Editing a minibinder against an Spx/MgsR family regulator

The target is a transcriptional regulator of the Spx/MgsR family.

Target sequence: MIKVYGITTCGSVKKALSFFKAKVIPYSFVDLKTTQISEETLEEWLSKQPLLRLFNTKGTKFKTLNLSKELSDEAKKEWLLKEQLLFKRPIVECEDGALLVGFDEELYLRTFSS

Starting binder sequence: SRHFERAIYRLMRIFIEEGRRGDPERAAREILAELERSGLDRYARIFEEAIEESPGEPPADVIVDQIGDMAAEVNPDEEMMALLEAMMAVADAQ

This is the structural model for those sequences.
């Protein structure tokens, strides 16, 4: 089962969900506002994608928290577990074990249209 | 935080109205003005920075993302979610 992690107010998340619905591709949605990601899950994601891709410095939460782009990797991981709105969205766990970050229609077409 | 929530509704309506007229630059100006009028100057600055930091992205998409981030700070009701969908439809038509 494909898992999509995000928040329902995010445009990129809505685009991803609309893609799966239009293609009739089954998925489950995990709401980052209400579901706490374990440290183990984060480490599994980091084995597949660099921290720089997972940590959103352009969003409102990063800026309202007045965080530095110079944070250490350890501090960034601690922040992600404490304030999950800092995750880049969506995060998509594919059935084959791949992890996609953000919405990219061409990548989704290549990944899910076989 | 009722004041913040009401501001979000007003921003959404501004974006929808100006976007239906095909004028995303005016939408951005009116949104910034509304944030300042609502006493949300910090969010006005964040909004400006998001546009400046995203030169390769359509402005309508940046606006939708920023308002969506603000909506994430509250518990959006059905009306707010419907407005978000309307905003996304307007942005997709740009």
């Amino acid at each position: 089962m494909i898992k999509v992690y995000g928040i329902t107010t995010c445009g990129s998340v809505k685009k991803a969900l609309s893609f799966f619905k239009a293609k009739v591709i089954p998925y489950s949605f995990v709401d980052l506002k209400t579901t706490q990601i374990s440290e183990e899950t984060l480490e599994e994601w980091l084995s597949k994608q660099p921290l720089l891709r997972l940590f959103n410095t352009k969003g409102t939460k990063f800026k309202t928290l007045n965080l530095s782009k110079e944070l250490s990797d350890e501090a960034k991981k601690e922040w992600l577990l404490k304030e999950q709105l800092l995750f880049k969205r969506p995060i998509v766990e594919c059935e084959d074990g791949a992890l996609l970050v953000g919405f990219d229609e061409e990548l989704y077409l290549r990944t899910f249209s076989s | 935080s009722r004041h913040f929530e009401r501001a979000i509704y007003r921003l959404m309506r501004i974006f929808i109205e100006e976007g239906r007229r095909g004028d995303p630059e005016r939408a951005a100006r009116e949104i910034l003005a509304e944030l300042e009028r609502s006493g949300l100057d910090r969010y006005a600055r964040i909004f400006e920075e998001a546009i400046e930091e995203s030169p390769g992205e359509p402005p309508a998409d940046v606006i939708v993302d920023q308002i969506g981030d603000m909506a994430a700070e509250v518990n959006p009701d059905e009306e707010m979610m419907a407005l978000l969908e309307a905003m996304m439809a307007v942005a997709d038509a740009q």

All structures and changes in binding described here are computed predictions, not measurements.

The first step makes A71G and M88I in the starting binder, whose Ala71 rests against target Thr9 and whose Met88 lies over target Gly11 and Lys14. The variant ranks far lower and is dropped. It has no reliable predicted pose, but glycine may loosen helix 4, and branched isoleucine may lack methionine's reach.

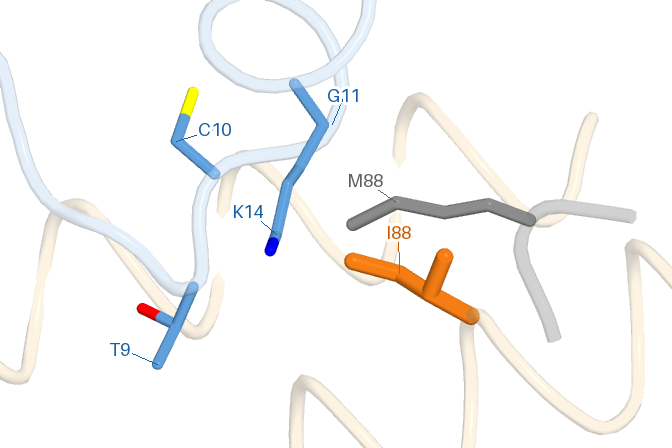
M88I is overlaid on the earlier pose, with the old side chain gray, the new one orange, and target Thr9, Cys10, Gly11 and Lys14 blue. In every panel, a dashed line is a polar contact in that particular model; only those that persist from model to model count as bonds in the text.

Next come A72E and E73Q in helix 4. Binder Ala72 touches target Leu85 and hydrogen-bonds through its backbone to target Lys33, while Glu73 forms a salt bridge with target Lys61. This pair ranks far lower. Glu72 keeps the backbone bond but trades target Leu85 for Ile7 and Thr9, and Gln73 only grazes target Thr60. Losing either the nonpolar contact or the charge pair could be responsible.

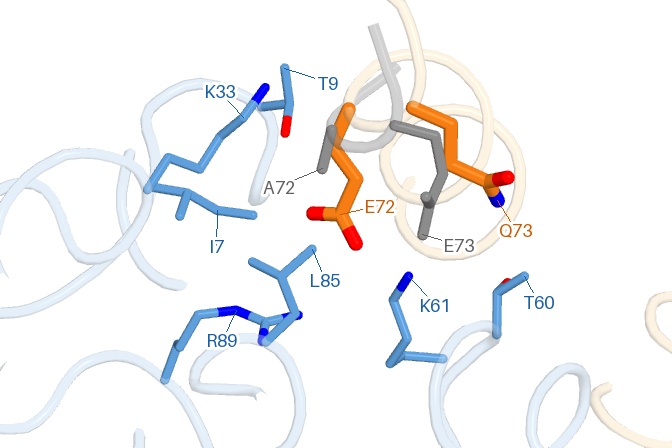
A72E and E73Q are shown with target Ile7, Thr9, Lys33, Lys61 and Leu85.

D61E and E85K alter two binder acids that pair with target Lys15 and Lys14, respectively. The result ranks far below the starting design. Glu61 preserves its salt bridge, whereas Lys85 finds no lasting partner, and binder Asp69 loses a hydrogen bond to target Thr60. Reversing a charge beside a target lysine is the likelier cause, though the edits are not separated.

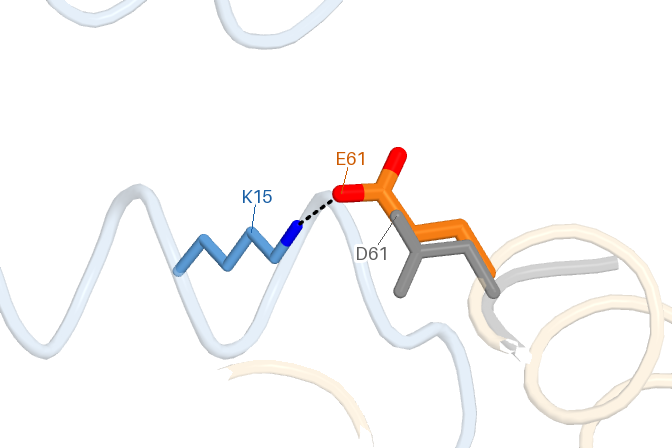
D61E appears beside target Lys15.

The fourth step combines R42Y and G68Y. Binder Arg42 leans on target Thr64 and hydrogen-bonds to its backbone, while the backbone of Gly68 bonds to target Thr9. The design ranks much lower, and its placement on the target is uncertain. Glycine lets a helix approach its partner closely, so a ring at position 68 may leave too little room.

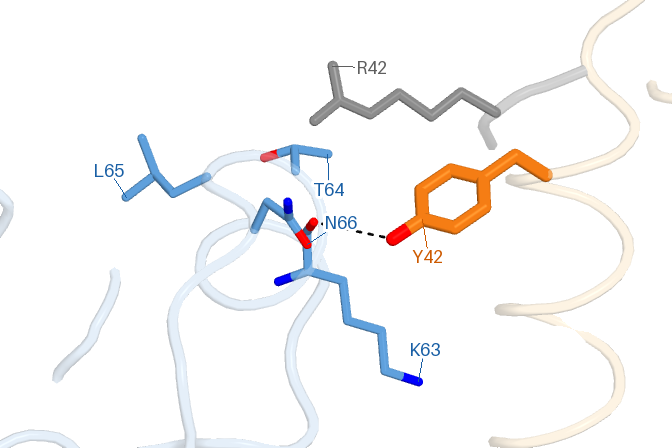
R42Y is drawn with target Lys63, Thr64, Leu65 and Asn66.

In helix 5, M81L and M88A replace the methionine touching target Thr8 and the one covering target Gly11 and Lys14. Again the variant ranks far lower. No dependable complex emerges, but shorter side chains plausibly fail to span the gap between this helix and the target.

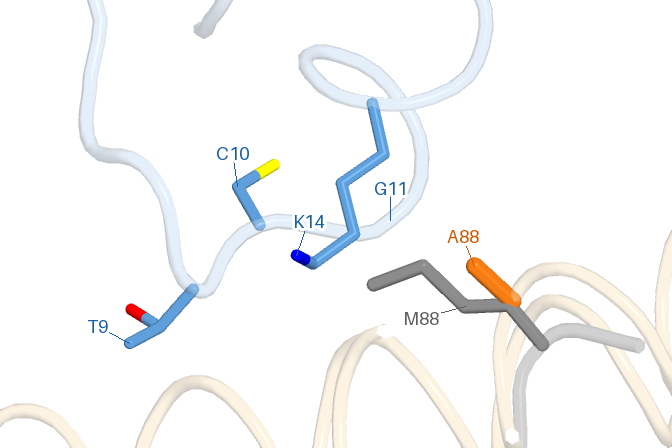
M88A is shown near target Thr9, Cys10, Gly11 and Lys14.

E53Q and G68A change binder Glu53, which pairs with target Lys63, and the glycine bonded to target Thr9. Together they rank far lower, with no trustworthy pose. Neutralizing the acid rules out its salt bridge, and even a methyl group at position 68 might obstruct the backbone's approach.

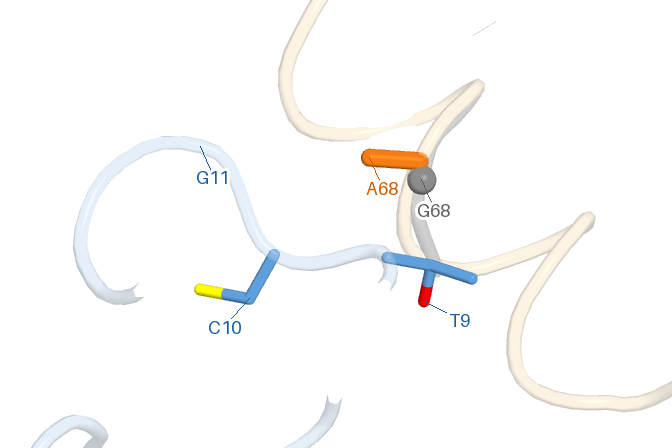
G68A is overlaid on the earlier pose beside target Thr9, Cys10 and Gly11.

The seventh step makes A7V in helix 1 and P59L in helix 4, where neither original residue holds a steady contact with the target. This design ranks higher and becomes the running best, carrying both edits forward. The new side chains also stay off the interface, although binder Pro76 now meets target Thr9. Contacts explain little here; better internal packing or a steadier helix 4 may help position the binding surface.

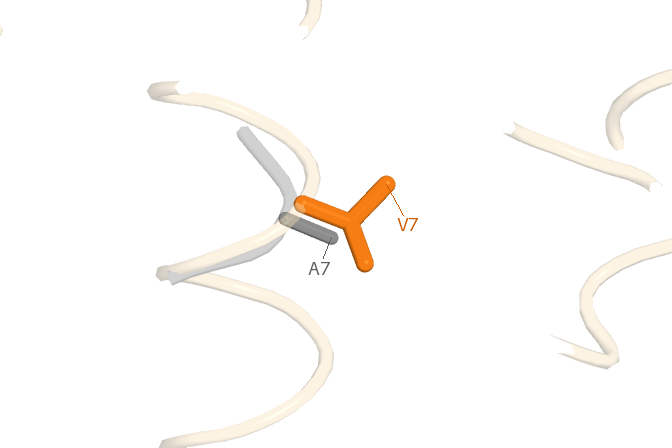
A7V is shown with no target residue near enough to draw.

A50Q and Q66A follow. Binder Ala50, in helix 3, only brushes target Lys63, and Gln66, in helix 4, skims target Lys58 and Thr60. The pair ranks higher, and both edits join the running best. Gln50 hydrogen-bonds to target Thr60 and the Lys58 backbone and lies against Lys63, while Ala66 remains marginal. Binder Ile46 also gains contact with target Thr64. Glutamine's longer, polar side chain probably reaches partners that alanine cannot, though trimming position 66 may contribute.

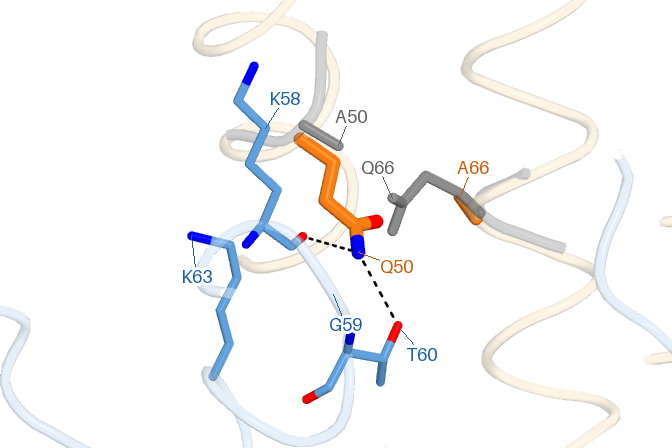
A50Q and Q66A appear with target Lys58, Gly59, Thr60 and Lys63.

On this new background, E73R and M88A replace the acid paired with target Lys61 and the methionine over target Gly11 and Lys14. The variant ranks far lower. Arg73 puts a positive charge close to target Lys61, and Ala88 scarcely reaches target Lys14. Repulsion and lost packing are both plausible costs.

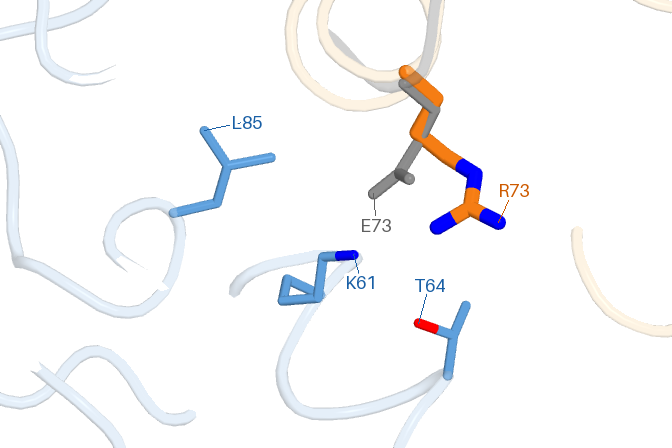
E73R is drawn with target Lys61, Thr64 and Leu85.

The tenth step pairs E53Q with D69T. Binder Glu53 now bridges to target Lys63 and Lys69 and makes a backbone hydrogen bond to target Lys58. Binder Asp69 pairs with target Arg89, touches target Thr60 and bonds to its backbone. The design ranks far lower and cannot be placed with confidence. Removing two negative charges probably suits this basic surface poorly.

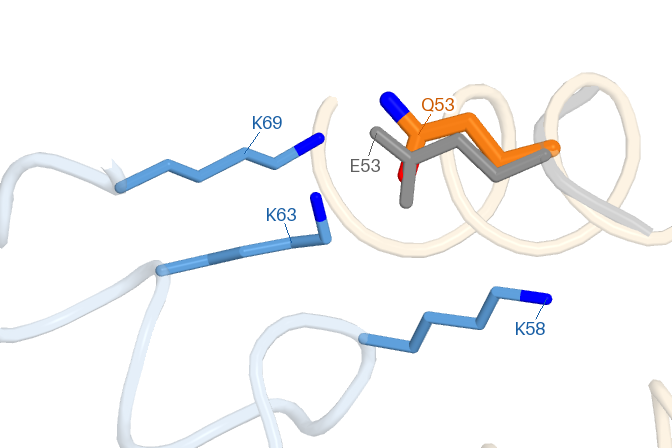
E53Q is overlaid on the earlier pose near target Lys58, Lys63 and Lys69.

R42K and D69L come next. In the running best, Arg42 touches target Thr64 and hydrogen-bonds to target Asn66 and the Lys63 backbone, while Asp69 engages target Thr60 and Arg89. This combination ranks much lower. Lys42 contacts only target Thr64, and Leu69 makes just glancing contacts. Leucine resembles aspartate in shape but offers neither charge nor side-chain hydrogen bonds, which may explain part of the drop.

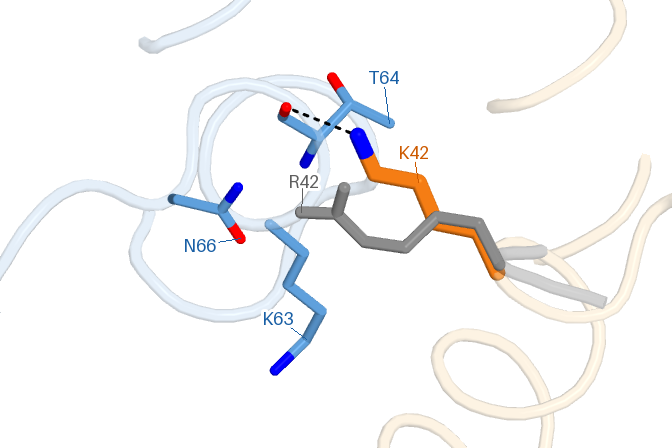
R42K is shown beside target Lys63, Thr64 and Asn66.

D69E and E73W edit the helix 4 acids that pair with target Arg89 and Lys61. The outcome is a far lower rank. Glu69 retains the salt bridge and the bond to target Thr60's backbone but no longer packs against that residue. Trp73 spreads over target Thr60, Lys61 and Thr64. The added surface apparently cannot offset the lost charge at 73, a poorer fit at 69, or both.

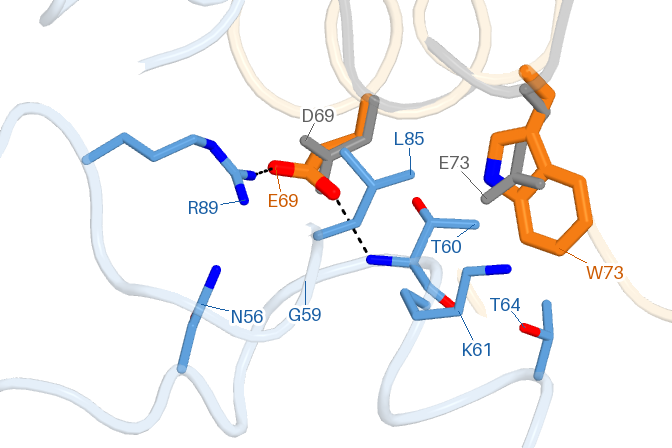
D69E and E73W appear with target Thr60, Lys61, Thr64 and Arg89.

The thirteenth step introduces A72P and M88E, where the binder's alanine meets target Lys33 and Leu85 and its methionine covers target Gly11 and Lys14. It ranks far lower. Pro72 keeps alanine's contacts, but binder Val74 loses its backbone bond to target Lys33. Glu88 touches only target Lys14, which loses its salt bridge to binder Glu85. Proline may distort the end of helix 4, and the added acid may disturb an existing charge pair.

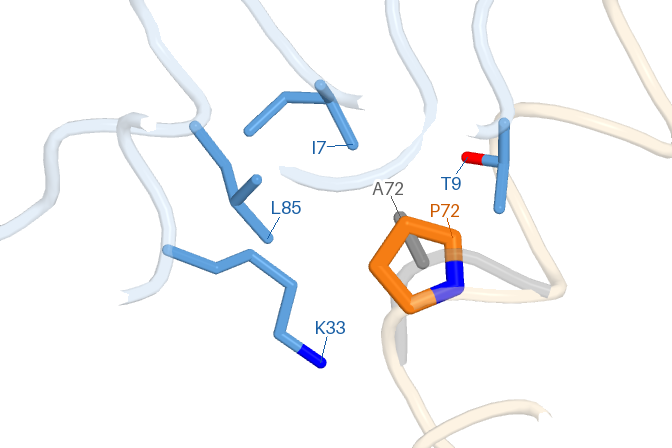
A72P is drawn with target Ile7, Thr9, Lys33 and Leu85.

I46Y and V74Y replace a helix 3 isoleucine nestled against target Lys63 and Thr64 and a loop valine whose backbone bonds to target Lys33. The variant ranks far below the running best. Tyr74 keeps that bond, but Tyr46 lies on target Gly59 and Thr60 instead, and binder Arg42 and Gln50 both lose hydrogen bonds. The ring at 46 seems to displace its polar neighbors.

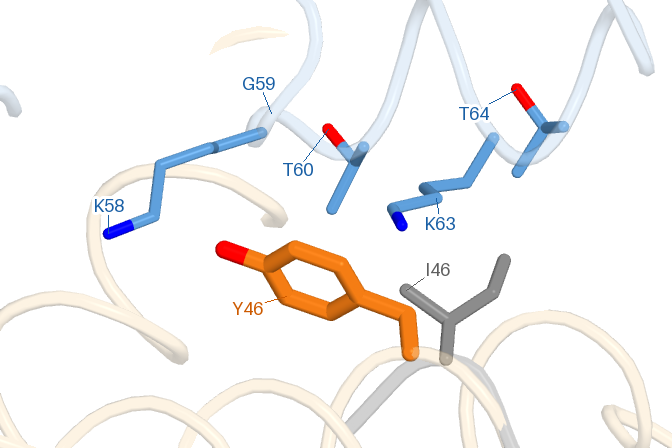
I46Y is shown with target Gly59, Thr60, Lys63 and Thr64.

Q50A and L84R change the glutamine engaging target Lys58, Thr60 and Lys63 and a helix 5 leucine touching target Thr9. The pair ranks far lower. Arg84 keeps that contact and adds a bond to target Thr9's backbone, but Ala50 hardly reaches target Lys63, and binder Glu53 loses its bond to target Lys58. This supports a role for Gln50, although another positive charge near the basic target could also hurt.

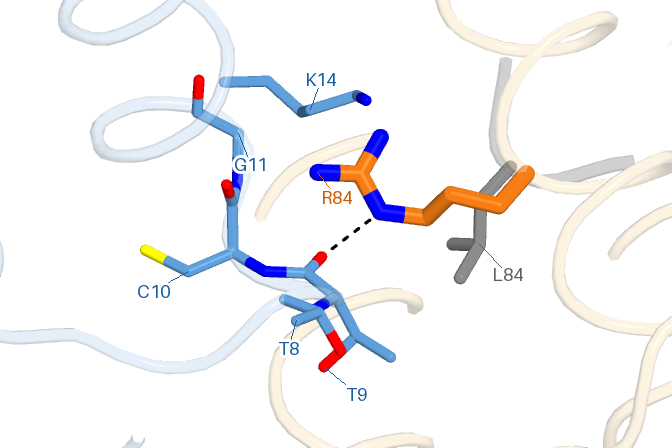
L84R appears near target Thr8, Thr9, Gly11 and Lys14.

The sixteenth step makes E53A and D65A. Binder Glu53 engages target Lys58, Lys63 and Lys69, whereas Asp65, in helix 4, only brushes target Gly11 and Ser12. The design ranks much lower. Neither alanine holds a contact, and binder Gln50 loses its links to target Thr60 and Lys63. Glu53 probably helps seat helix 3 as well as supplying charge.

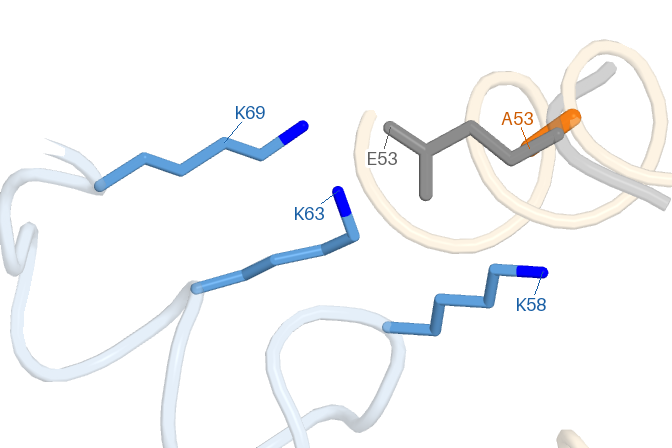
E53A is drawn with target Lys58, Lys63 and Lys69.

D69T and A71L alter the aspartate facing target Thr60 and Arg89 and the alanine against target Thr9. This variant ranks lower, though less severely than the other discarded designs. Thr69 sits against target Gly59 and Thr60 and hydrogen-bonds to the latter, and Leu71 still touches target Thr9. The bridge to target Arg89 is gone, as is binder Gln50's bond to target Thr60. A small polar residue may do part of aspartate's job, at least while binder Glu53 remains.

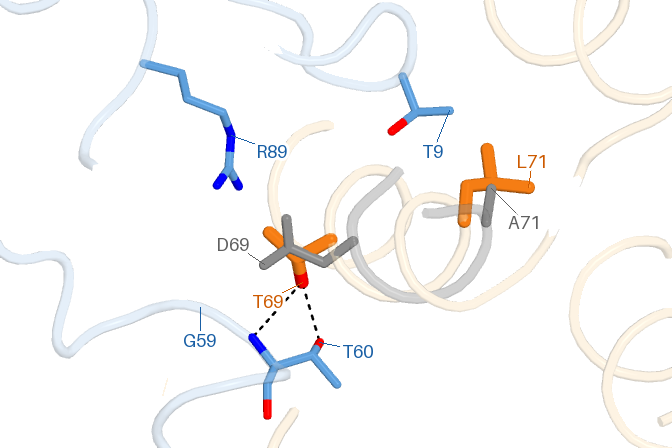
D69T and A71L are shown with target Thr9, Gly59, Thr60 and Arg89.

R42Y and E53W put aromatic rings in helix 3, where arginine contacts target Lys63, Thr64 and Asn66 and glutamate bridges to target Lys63 and Lys69. The result ranks far lower. Tyr42 preserves most of arginine's contacts, missing target Asn66, while Trp53 merely rests on target Lys58. Binder Gln50 loses the same contacts as in the E53A variant, again suggesting that the acid supports its neighbors.

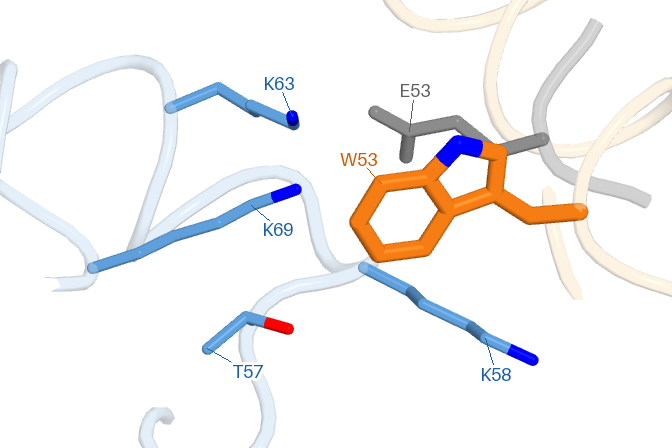
E53W appears beside target Thr57, Lys58, Lys63 and Lys69.

Q50H and D65T replace the glutamine bonded to target Lys58 and Thr60 and the aspartate skimming target Gly11 and Ser12. The variant ranks far lower, leaving the running best unchanged. With no reliable pose, contacts cannot explain this. Histidine may not reproduce glutamine's bonding geometry, and threonine both removes a charge and is less suited to a helix.

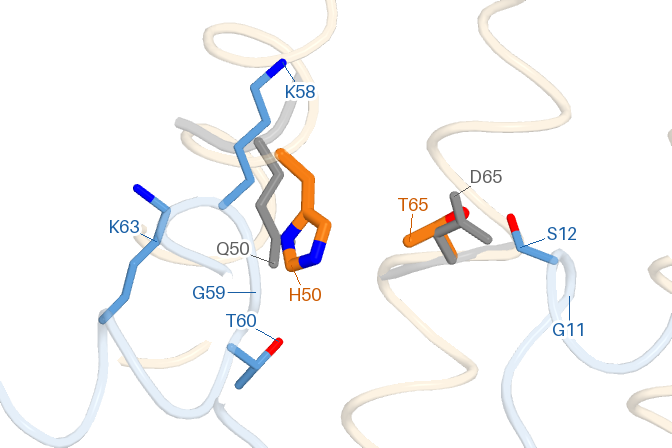
Q50H and D65T are overlaid on the earlier pose with target Gly11, Ser12, Lys58, Thr60 and Lys63.

The best design overall comes from the eighth step and carries A7V, A50Q, P59L and Q66A. It ranks far higher than the starting binder, and its interface is predicted with confidence.

Final binder sequence: SRHFERVIYRLMRIFIEEGRRGDPERAAREILAELERSGLDRYARIFEEQIEESPGEPLADVIVDAIGDMAAEVNPDEEMMALLEAMMAVADAQ

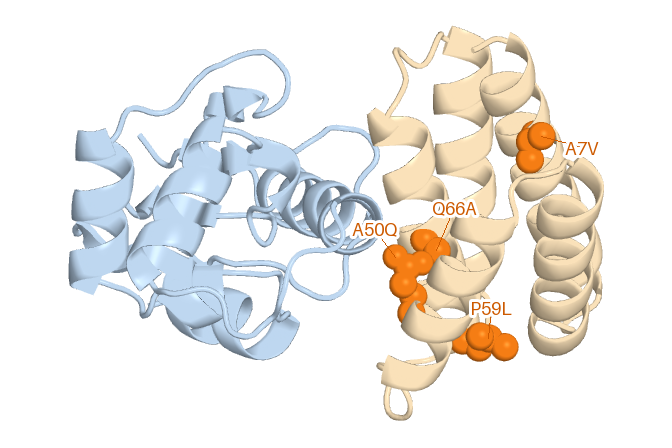
The final complex shows the target in pale blue and the binder in pale orange, with side chains changed from the start as orange spheres.

Because every step pairs two edits, preferences at single positions remain inferences. The predictions favor an acidic binder face, with Glu49 and Glu53 meeting target Lys63, and Glu53 also reaching target Lys69. Binder Asp61, Asp69, Glu73 and Glu85 pair with target Lys15, Arg89, Lys61 and Lys14, respectively. Along helix 3, the favored residues are long hydrogen-bonding ones at 42 and 50, arginine and glutamine, with a compact hydrophobic isoleucine at 46. Helix 4 fares best with small Gly68, Ala71 and Ala72, while helix 5 supplies nonpolar reach through Met81, Leu84 and Met88. Binder Val7, Leu59 and Ala66 are worth retaining despite little direct contact.

The predictions disfavor neutralizing or reversing the interface acids, putting aromatic rings at binder positions 42, 46, 53 or 73, enlarging Gly68, placing proline at 72 and replacing Met88. New contacts tend to accompany a higher rank only when the existing charge pairs and close packing survive.